A glutamate on a helix of FliS, the flagellar secretion chaperone from Actinomycetota, sits cradled in hydrogen bonds from a nanobody's CDR2 loop. All structures and binding effects here are computed predictions, with no experimental measurement behind them.

FliS target: MSSYAAPRAARDAYRDNAVLTASPAGLVVMLYDGIGRFLRQAAAAMEDGDRATASARMQRAEAIISELQVTLDHERGGEISGRLAEIYGFWRRHLDAARVEQDPTKLRHVISQAAELRGAFAAISG

Starting nanobody: QVQLVESGGGLVQAGGSLRLSCAASGFTISKYAQWWYRQAPGKEREWVAAITPLGGLIWYADSVKGRFTISRDNAKNTVYLQMNSLKPEDTAVYYCNVGKLIGIGRFENYWGQGTQVTVSA

The two are predicted to dock like this:
């Protein structure tokens, strides 16, 4: 549960992470935060021409997407689970395109969507 | 019937090791994230470690990082906590918890009954 940022932001992130790891909704928030972090690192690596780092960071984000996909409960989750499944599938395809094209704009699109979902789940986890 | 059963607790001297198990029955643990928590007498319950359903991400409390290792064997429907270099302050009842989010504001959550770990000086 280590901090990941500058002094004040790091302390806030640490407290948020401790609260978030205490519940399933909080864990989902942390998974979205991880996607955002790795894809920002991948986008920066693309802008620096560092294809190897960009690929490694995207692979970390893709592993997180797999974790999110396996938790979906289509039987009990109703329409929301179906919509999340579509979003996660879109993210995978978008990342594939970004890798081929070396297009950081596609990564930033996924980052933005992950941040939006993160906000919704963070409000629920409370 | 849905059940989580912890085992592997006991009395150990400081510096020793224990391996806790959390076996699930009545449901498939591979669709659930898993947490270990502990509660010492007179203290609030605290989380210790967390692992994602596929095992791709793992988190530890700072107080146990480097000493404890969480793992899972989805084929055996079981999650483990390897505890090394145990200290008296690790004395607590250890609880297994699994959960997943099933809708907006709704989650499925199961707790075990706990297993006592006592670390003597």
């Amino acid at each position: 549960m280590s901090s990941y940022a500058a002094p004040r932001a790091a302390r806030d992130a640490y407290r948020d992470n401790a609260v978030l790891t205490a519940s399933p909704a909080g864990l989902v928030v942390m998974l979205y935060d991880g996607i955002g972090r790795f894809l920002r690192q991948a986008a920066a690596a693309m802008e620096d021409g560092d294809r190897a780092t960009a690929s490694a960071r995207m692979q970390r984000a893709e592993a997180i997407i797999s974790e999110l996909q396996v938790t979906l409960d289509h039987e009990r989750g109703g329409e929301i689970s179906g919509r999340l499944a579509e979003i996660y599938g879109f993210w995978r395809r978008h990342l594939d395109a970004a890798r081929v094209e070396q297009d950081p704009t596609k990564l930033r699109h996924v980052i933005s969507q992950a941040a939006e979902l993160r906000g919704a789940f963070a409000a629920i986890s409370g | 019937q849905v059940q989580l059963v912890e085992s592997g607790g006991g009395l150990v001297q400081a510096g020793g090791s224990l391996r806790l198990s959390c076996a699930a029955s009545g449901f498939t643990i591979s669709k659930y994230a898993q947490w270990w928590y502990r509660q010492a007498p007179g203290k609030e319950r605290e989380w210790v470690a967390a692992i994602t359903p596929l095992g791709g991400l793992i988190w530890y409390a700072d107080s146990v990082k480097g000493r404890f290792t969480i793992s899972r064997d989805n084929a055996k429907n079981t999650v483990y906590l390897q505890m090394n270099s145990l200290k008296p302050e690790d004395t607590a009842v250890y609880y297994c918890n699994v959960g997943k989010l099933i809708g907006i504001g709704r989650f499925e959550n199961y707790w075990g009954q706990g297993t006592q770990v006592t670390v003597s000086a």

Numbering runs sequentially along each chain, not by an antibody scheme, making that glutamate target E67. Mutations are always in the binder, and each candidate is compared with its parent sequence, the best design so far.

## Candidate 1

G55's backbone hydrogen-bonds to target E67, L101 rests against target A25, V28 and F121, and I102 against target D73 and R76. Gain, loss or no change from G55E+L101F+I102S?

Result: A large predicted loss. No reliable binding pose emerges, so contacts cannot identify the cause.

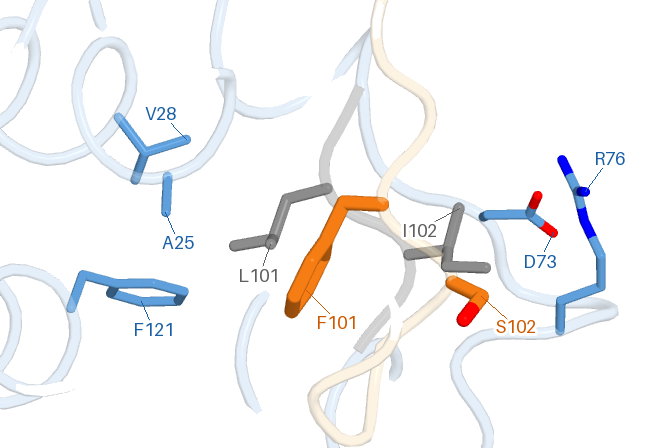
L101F+I102S laid onto the parent's pose near A25, V28, D73, R76 and F121, with old side chains gray, new ones orange and target residues blue. Here and below, any dashes link polar atoms that lie close in one sampled model; a bond that most other predictions lack is treated as absent in the text.

## Candidate 2

K31 grazes target V70 and T71, L101 meets target A25, V28 and F121, and F107 covers target P24. Is binding increased, decreased or unchanged by K31W+L101Y+F107Y?

Result: Predicted binding is greatly decreased, again without a dependable pose. Both candidates so far make position 101 aromatic, which may overcrowd it, though neither isolates that mutation.

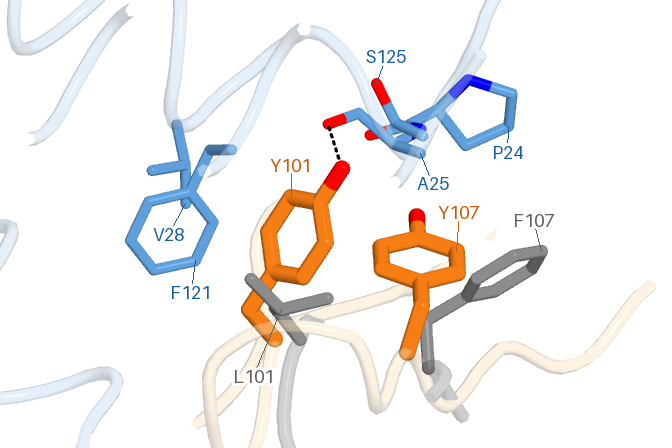
L101Y+F107Y with target P24, A25, V28 and F121.

## Candidate 3

L57 touches target L31 and I64, while K100 forms a salt bridge with target D73 near positive R76. What is the net effect of L57F+K100R?

Result: A predicted gain, making this the parent sequence. F57 lies against target R60, A63, I64 and E67. R100 keeps the bridge and hydrogen-bonds to the target backbone at T71 and L72. Broader helix coverage may help, but the mutations' contributions cannot be separated.

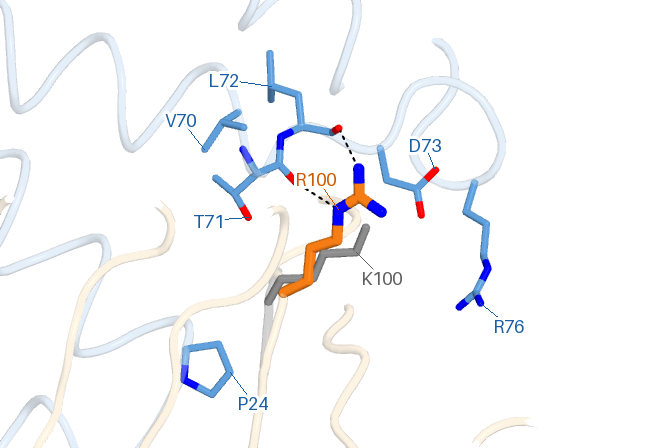
K100R with target T71, L72, D73 and R76.

## Candidate 4

In CDR3, I102 contacts target R76 and S81, and I104 target I80, F121 and I124. Will I102F+I104F let the binder engage more strongly?

Result: Yes, more strongly in the prediction, and both mutations carry forward. F102 adds target D73 and G77, and F104 adds target A120. Together the rings probably fill this surface more completely.

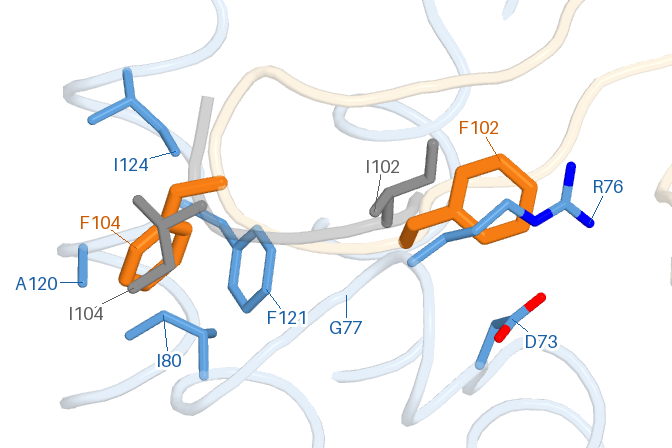
I102F+I104F with target D73, G77, I80, A120, F121 and I124.

## Candidate 5

A50 has no stable contact, G56's backbone bonds to target E67, and F57 touches target F38, R60, A63, I64 and E67. Where does A50F+G56Y+F57D stand relative to the parent sequence?

Result: Behind it in predicted binding. F50 reaches target V19, L27 and M30, and Y56 target A63, but D57 hardly makes contact, and binder W35 and W59 lose target L27. Replacing a ring with negative charge near target E67 plausibly outweighs the added packing.

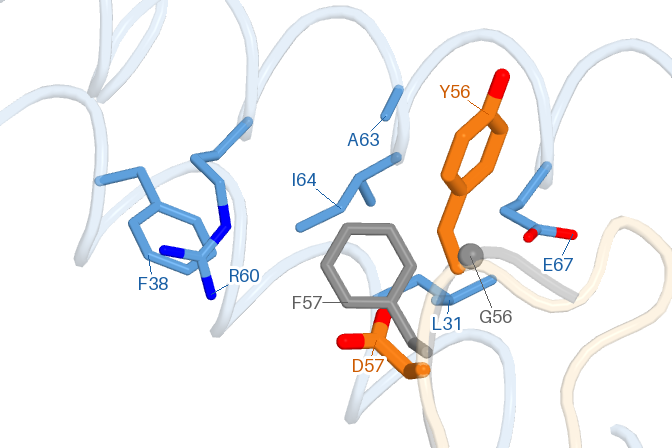
F57D+G56Y with target R60, A63, I64 and E67.

## Candidate 6

F102 lies against target D73, R76 and G77, R106 bonds to target R76's backbone, and N109 has no lasting contact. Gain, loss or no change from F102V+R106S+N109D?

Result: Essentially no predicted change, so the parent stays. V102 retains target R76 and makes a backbone bond with G77, while S106 and D109 are unengaged. Neither the ring at 102 nor R106's bond appears essential.

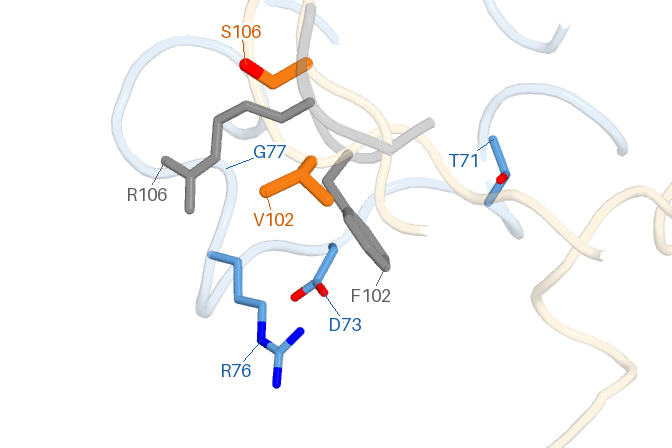
F102V+R106S with target D73, R76 and G77.

## Candidate 7

W59 covers target L27 and M30, and R100 bonds with target T71, L72 and D73. Classify the effect of W59L+R100W on binding.

Result: Decreased, as modelled. L59 keeps only target M30, and W100 rests on target T71 and R76 without arginine's polar bonds. Reduced hydrophobic coverage and lost polar pairing could each contribute.

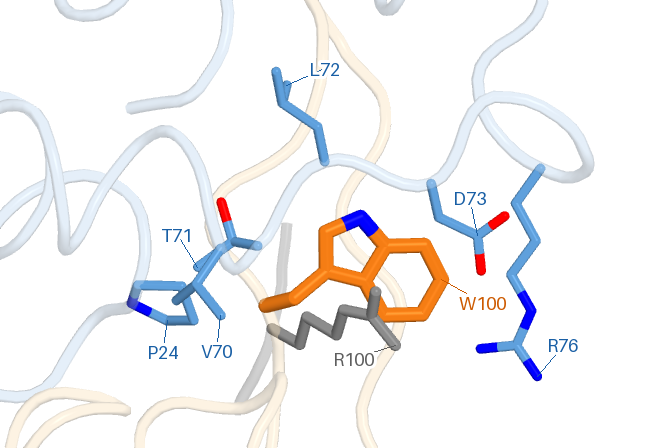
R100W with target T71, L72, D73 and R76.

## Candidate 8

A33 in CDR1 skims target L27, and F102 meets target D73, R76 and G77. What is the net effect of A33V+F102V?

Result: A large predicted loss, with no trustworthy pose. Since candidate 6 tolerates F102V, albeit with different companions, suspicion falls on A33V, whose branched side chain may not fit.

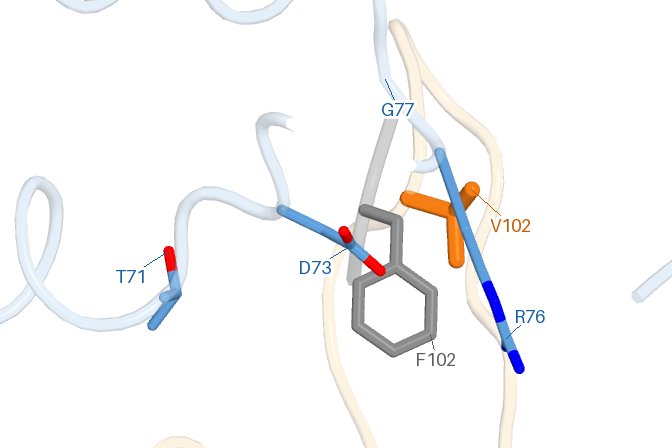
F102V with target T71, D73, R76 and G77.

## Candidate 9

T28 makes no regular contact, while G99 and G105 only brush target P24 and I124, respectively. Will T28D+G99A+G105L strengthen binding?

Result: Yes, by prediction, and this becomes the parent sequence. A99 settles against target P24 and L105 against target I80, while D28 remains unengaged. Nonpolar side chains replacing the glycines probably fill gaps, though no mutation is tested alone.

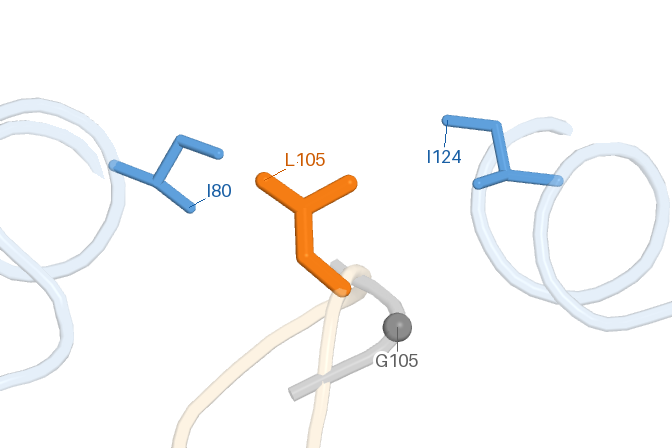
G105L with target I80 and I124.

## Candidate 10

I29 and Q34 lack stable contacts, whereas L54 lies along target S66, E67 and V70. Where does I29V+Q34N+L54I stand?

Result: Level in predicted binding, and not adopted. V29 and N34 stay unengaged. I54 keeps leucine's contacts, including the backbone bond to target E67, suggesting that either isomer serves.

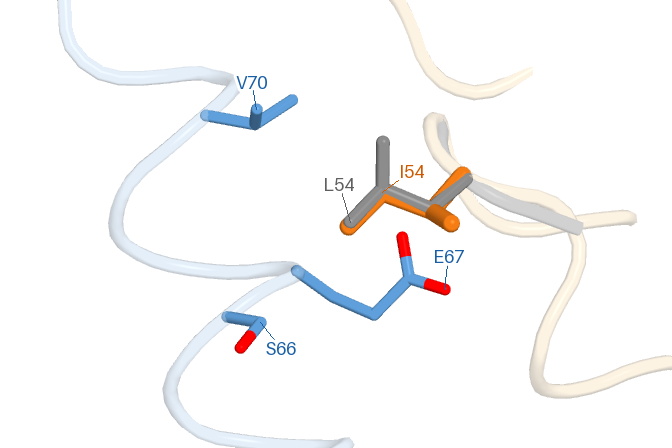
L54I with target S66, E67 and V70.

## Candidate 11

G103 lightly touches target L84 and F121, with I29 and L54 placed as before. Gain, loss or no change from I29V+L54I+G103K?

Result: No appreciable predicted change, so the parent stays. I54 preserves its contacts and K103 meets target G77. Binder R100 loses its salt bridge, perhaps offset by new packing such as binder F107 against target V28.

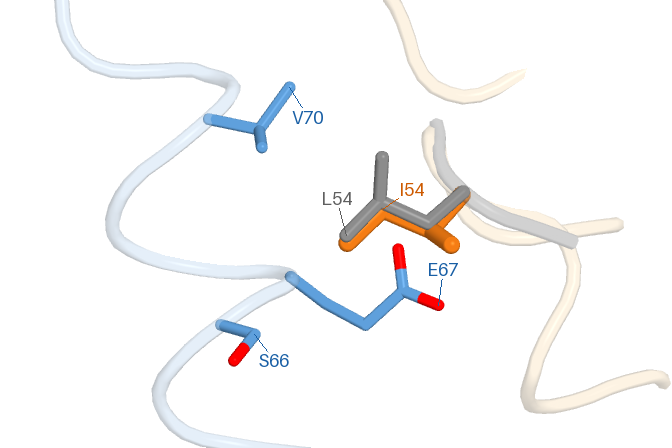
L54I beside target S66, E67 and V70.

## Candidate 12

A33 grazes target L27, R100 bonds with target T71, L72 and D73, and F102 touches target L72, D73 and G77. Is binding increased, decreased or unchanged by A33S+R100S+F102Y?

Result: Decreased in the prediction. Y102 nestles among target V28, L68, L84 and F121 and hydrogen-bonds to target Y88. However, S33 still only grazes target L27, and S100 merely brushes target P24. Losing the long, positive side chain at 100 may cost more than tyrosine adds.

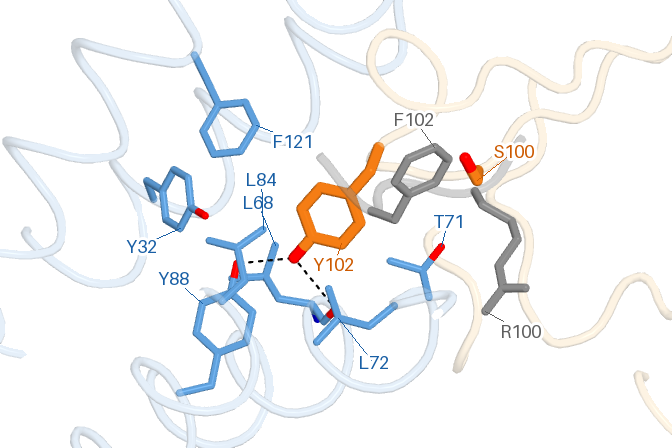
F102Y+R100S with target L68, T71, L72, L84, Y88 and F121.

## Candidate 13

R100 pairs with target D73 and the backbone of T71 and L72, and R106 with target R76's backbone. What is the net effect of R100K+R106E?

Result: Little or no predicted effect, and the parent remains. Those backbone bonds disappear, but K100 keeps the salt bridge, suggesting that either positive residue suffices there.

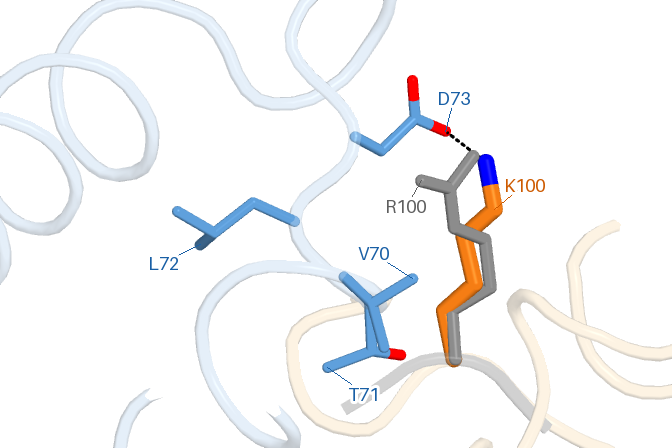
R100K with target V70, T71, L72 and D73.

## Candidate 14

K31 and P53 both rest on target V70, and K31's backbone bonds to target T71. Will K31H+P53L let the binder engage more strongly?

Result: No, far less strongly as computed. H31 bonds to target V70's backbone and L53 contacts target E67, V70 and T71, but binder G55, L101 and R106 lose hydrogen bonds. Proline may hold CDR2 in shape around target E67, although K31H could share responsibility.

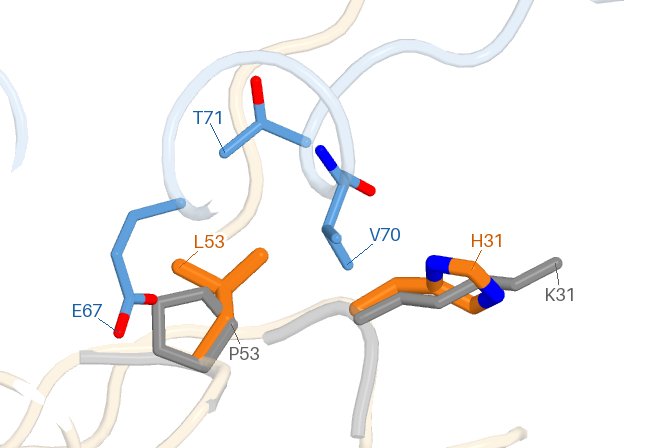
P53L+K31H with target E67, V70 and T71.

## Candidate 15

G55's backbone bonds to target E67, and W59 spans target T21, L27 and M30. Where does G55K+W59S stand relative to the parent sequence?

Result: Far behind in predicted binding. K55 keeps the bond, but S59 scarcely reaches target T21, and binder F57 shifts from target R60, A63 and E67 toward L31. Lost tryptophan packing is a likely cause, and replacing glycine may also strain the loop.

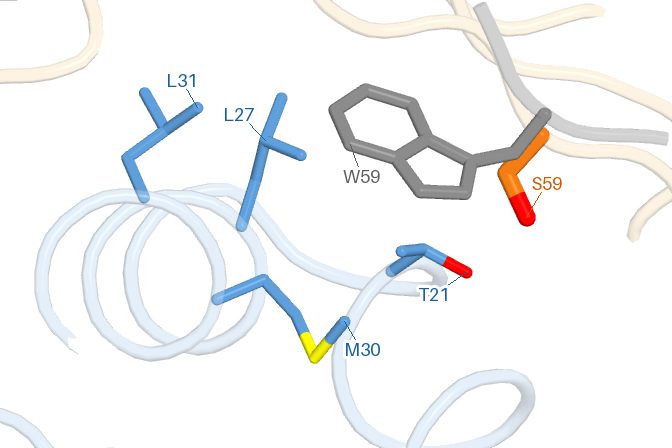
W59S with target T21, L27, M30 and L31.

## Candidate 16

K31 contacts target V70 and T71, and F102 target L72, D73 and G77. Gain, loss or no change from K31Q+F102H?

Result: No real predicted change, so the parent stands. H102 reaches target L68, L84 and F121 and hydrogen-bonds to T71 and Y88, while Q31 barely engages and binder R106 loses its bond to target R76. These changes may cancel.

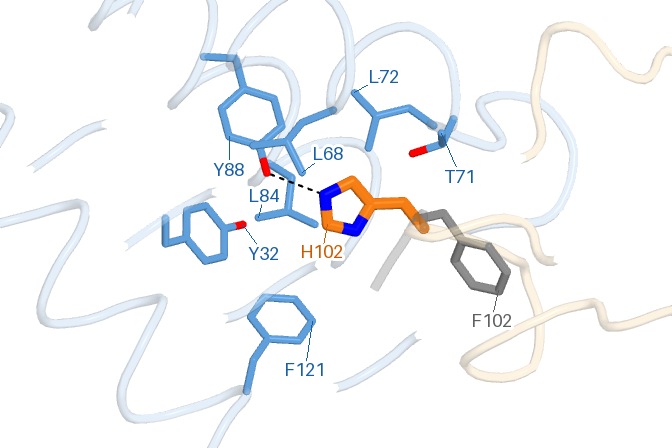
F102H with target L68, T71, L84, Y88 and F121.

## What the target wants

Candidate 9 is the overall best, predicted to bind far better than the start. It carries T28D+L57F+G99A+K100R+I102F+I104F+G105L.

Final nanobody: QVQLVESGGGLVQAGGSLRLSCAASGFDISKYAQWWYRQAPGKEREWVAAITPLGGFIWYADSVKGRFTISRDNAKNTVYLQMNSLKPEDTAVYYCNVARLFGFLRFENYWGQGTQVTVSA

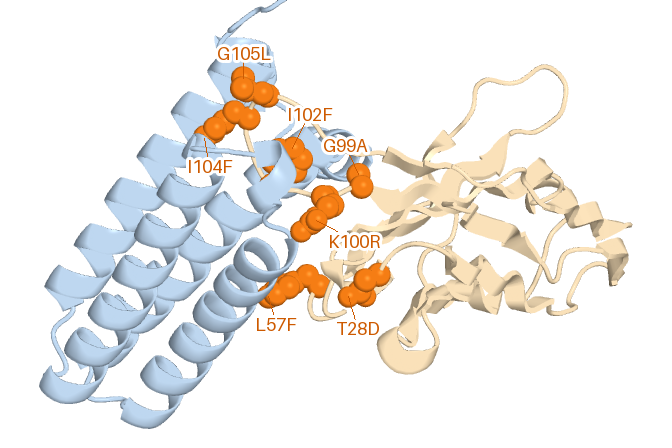
The final complex, with target pale blue, binder pale orange and side chains that differ from the start as orange spheres.

The predictions favor a CDR2 that grips target E67 through binder T52 and the backbone of positions 54 to 56, with P53 and the glycines retained and leucine or isoleucine at 54. Aromatic binder residues flank this grip: F57 near target I64 and W59 over target L27 and M30. Binder W35 and Y37, never varied, bond to the target backbone at T21 and A22.

In CDR3, they favor arginine or lysine at 100 facing target D73, and leucine at 101. Nonpolar packing comes from A99 on target P24, F104 on target A120, F121 and I124, and L105 on target I80. Position 102 appears more permissive, accepting valine or histidine in some combinations.

Predicted losses accompany aromatics at 101, valine at 33, leucine at 53, lysine or glutamate at 55, aspartate at 57, smaller residues at 59 and uncharged ones at 100. These are the changes to avoid, provisionally, since each appears only alongside other mutations.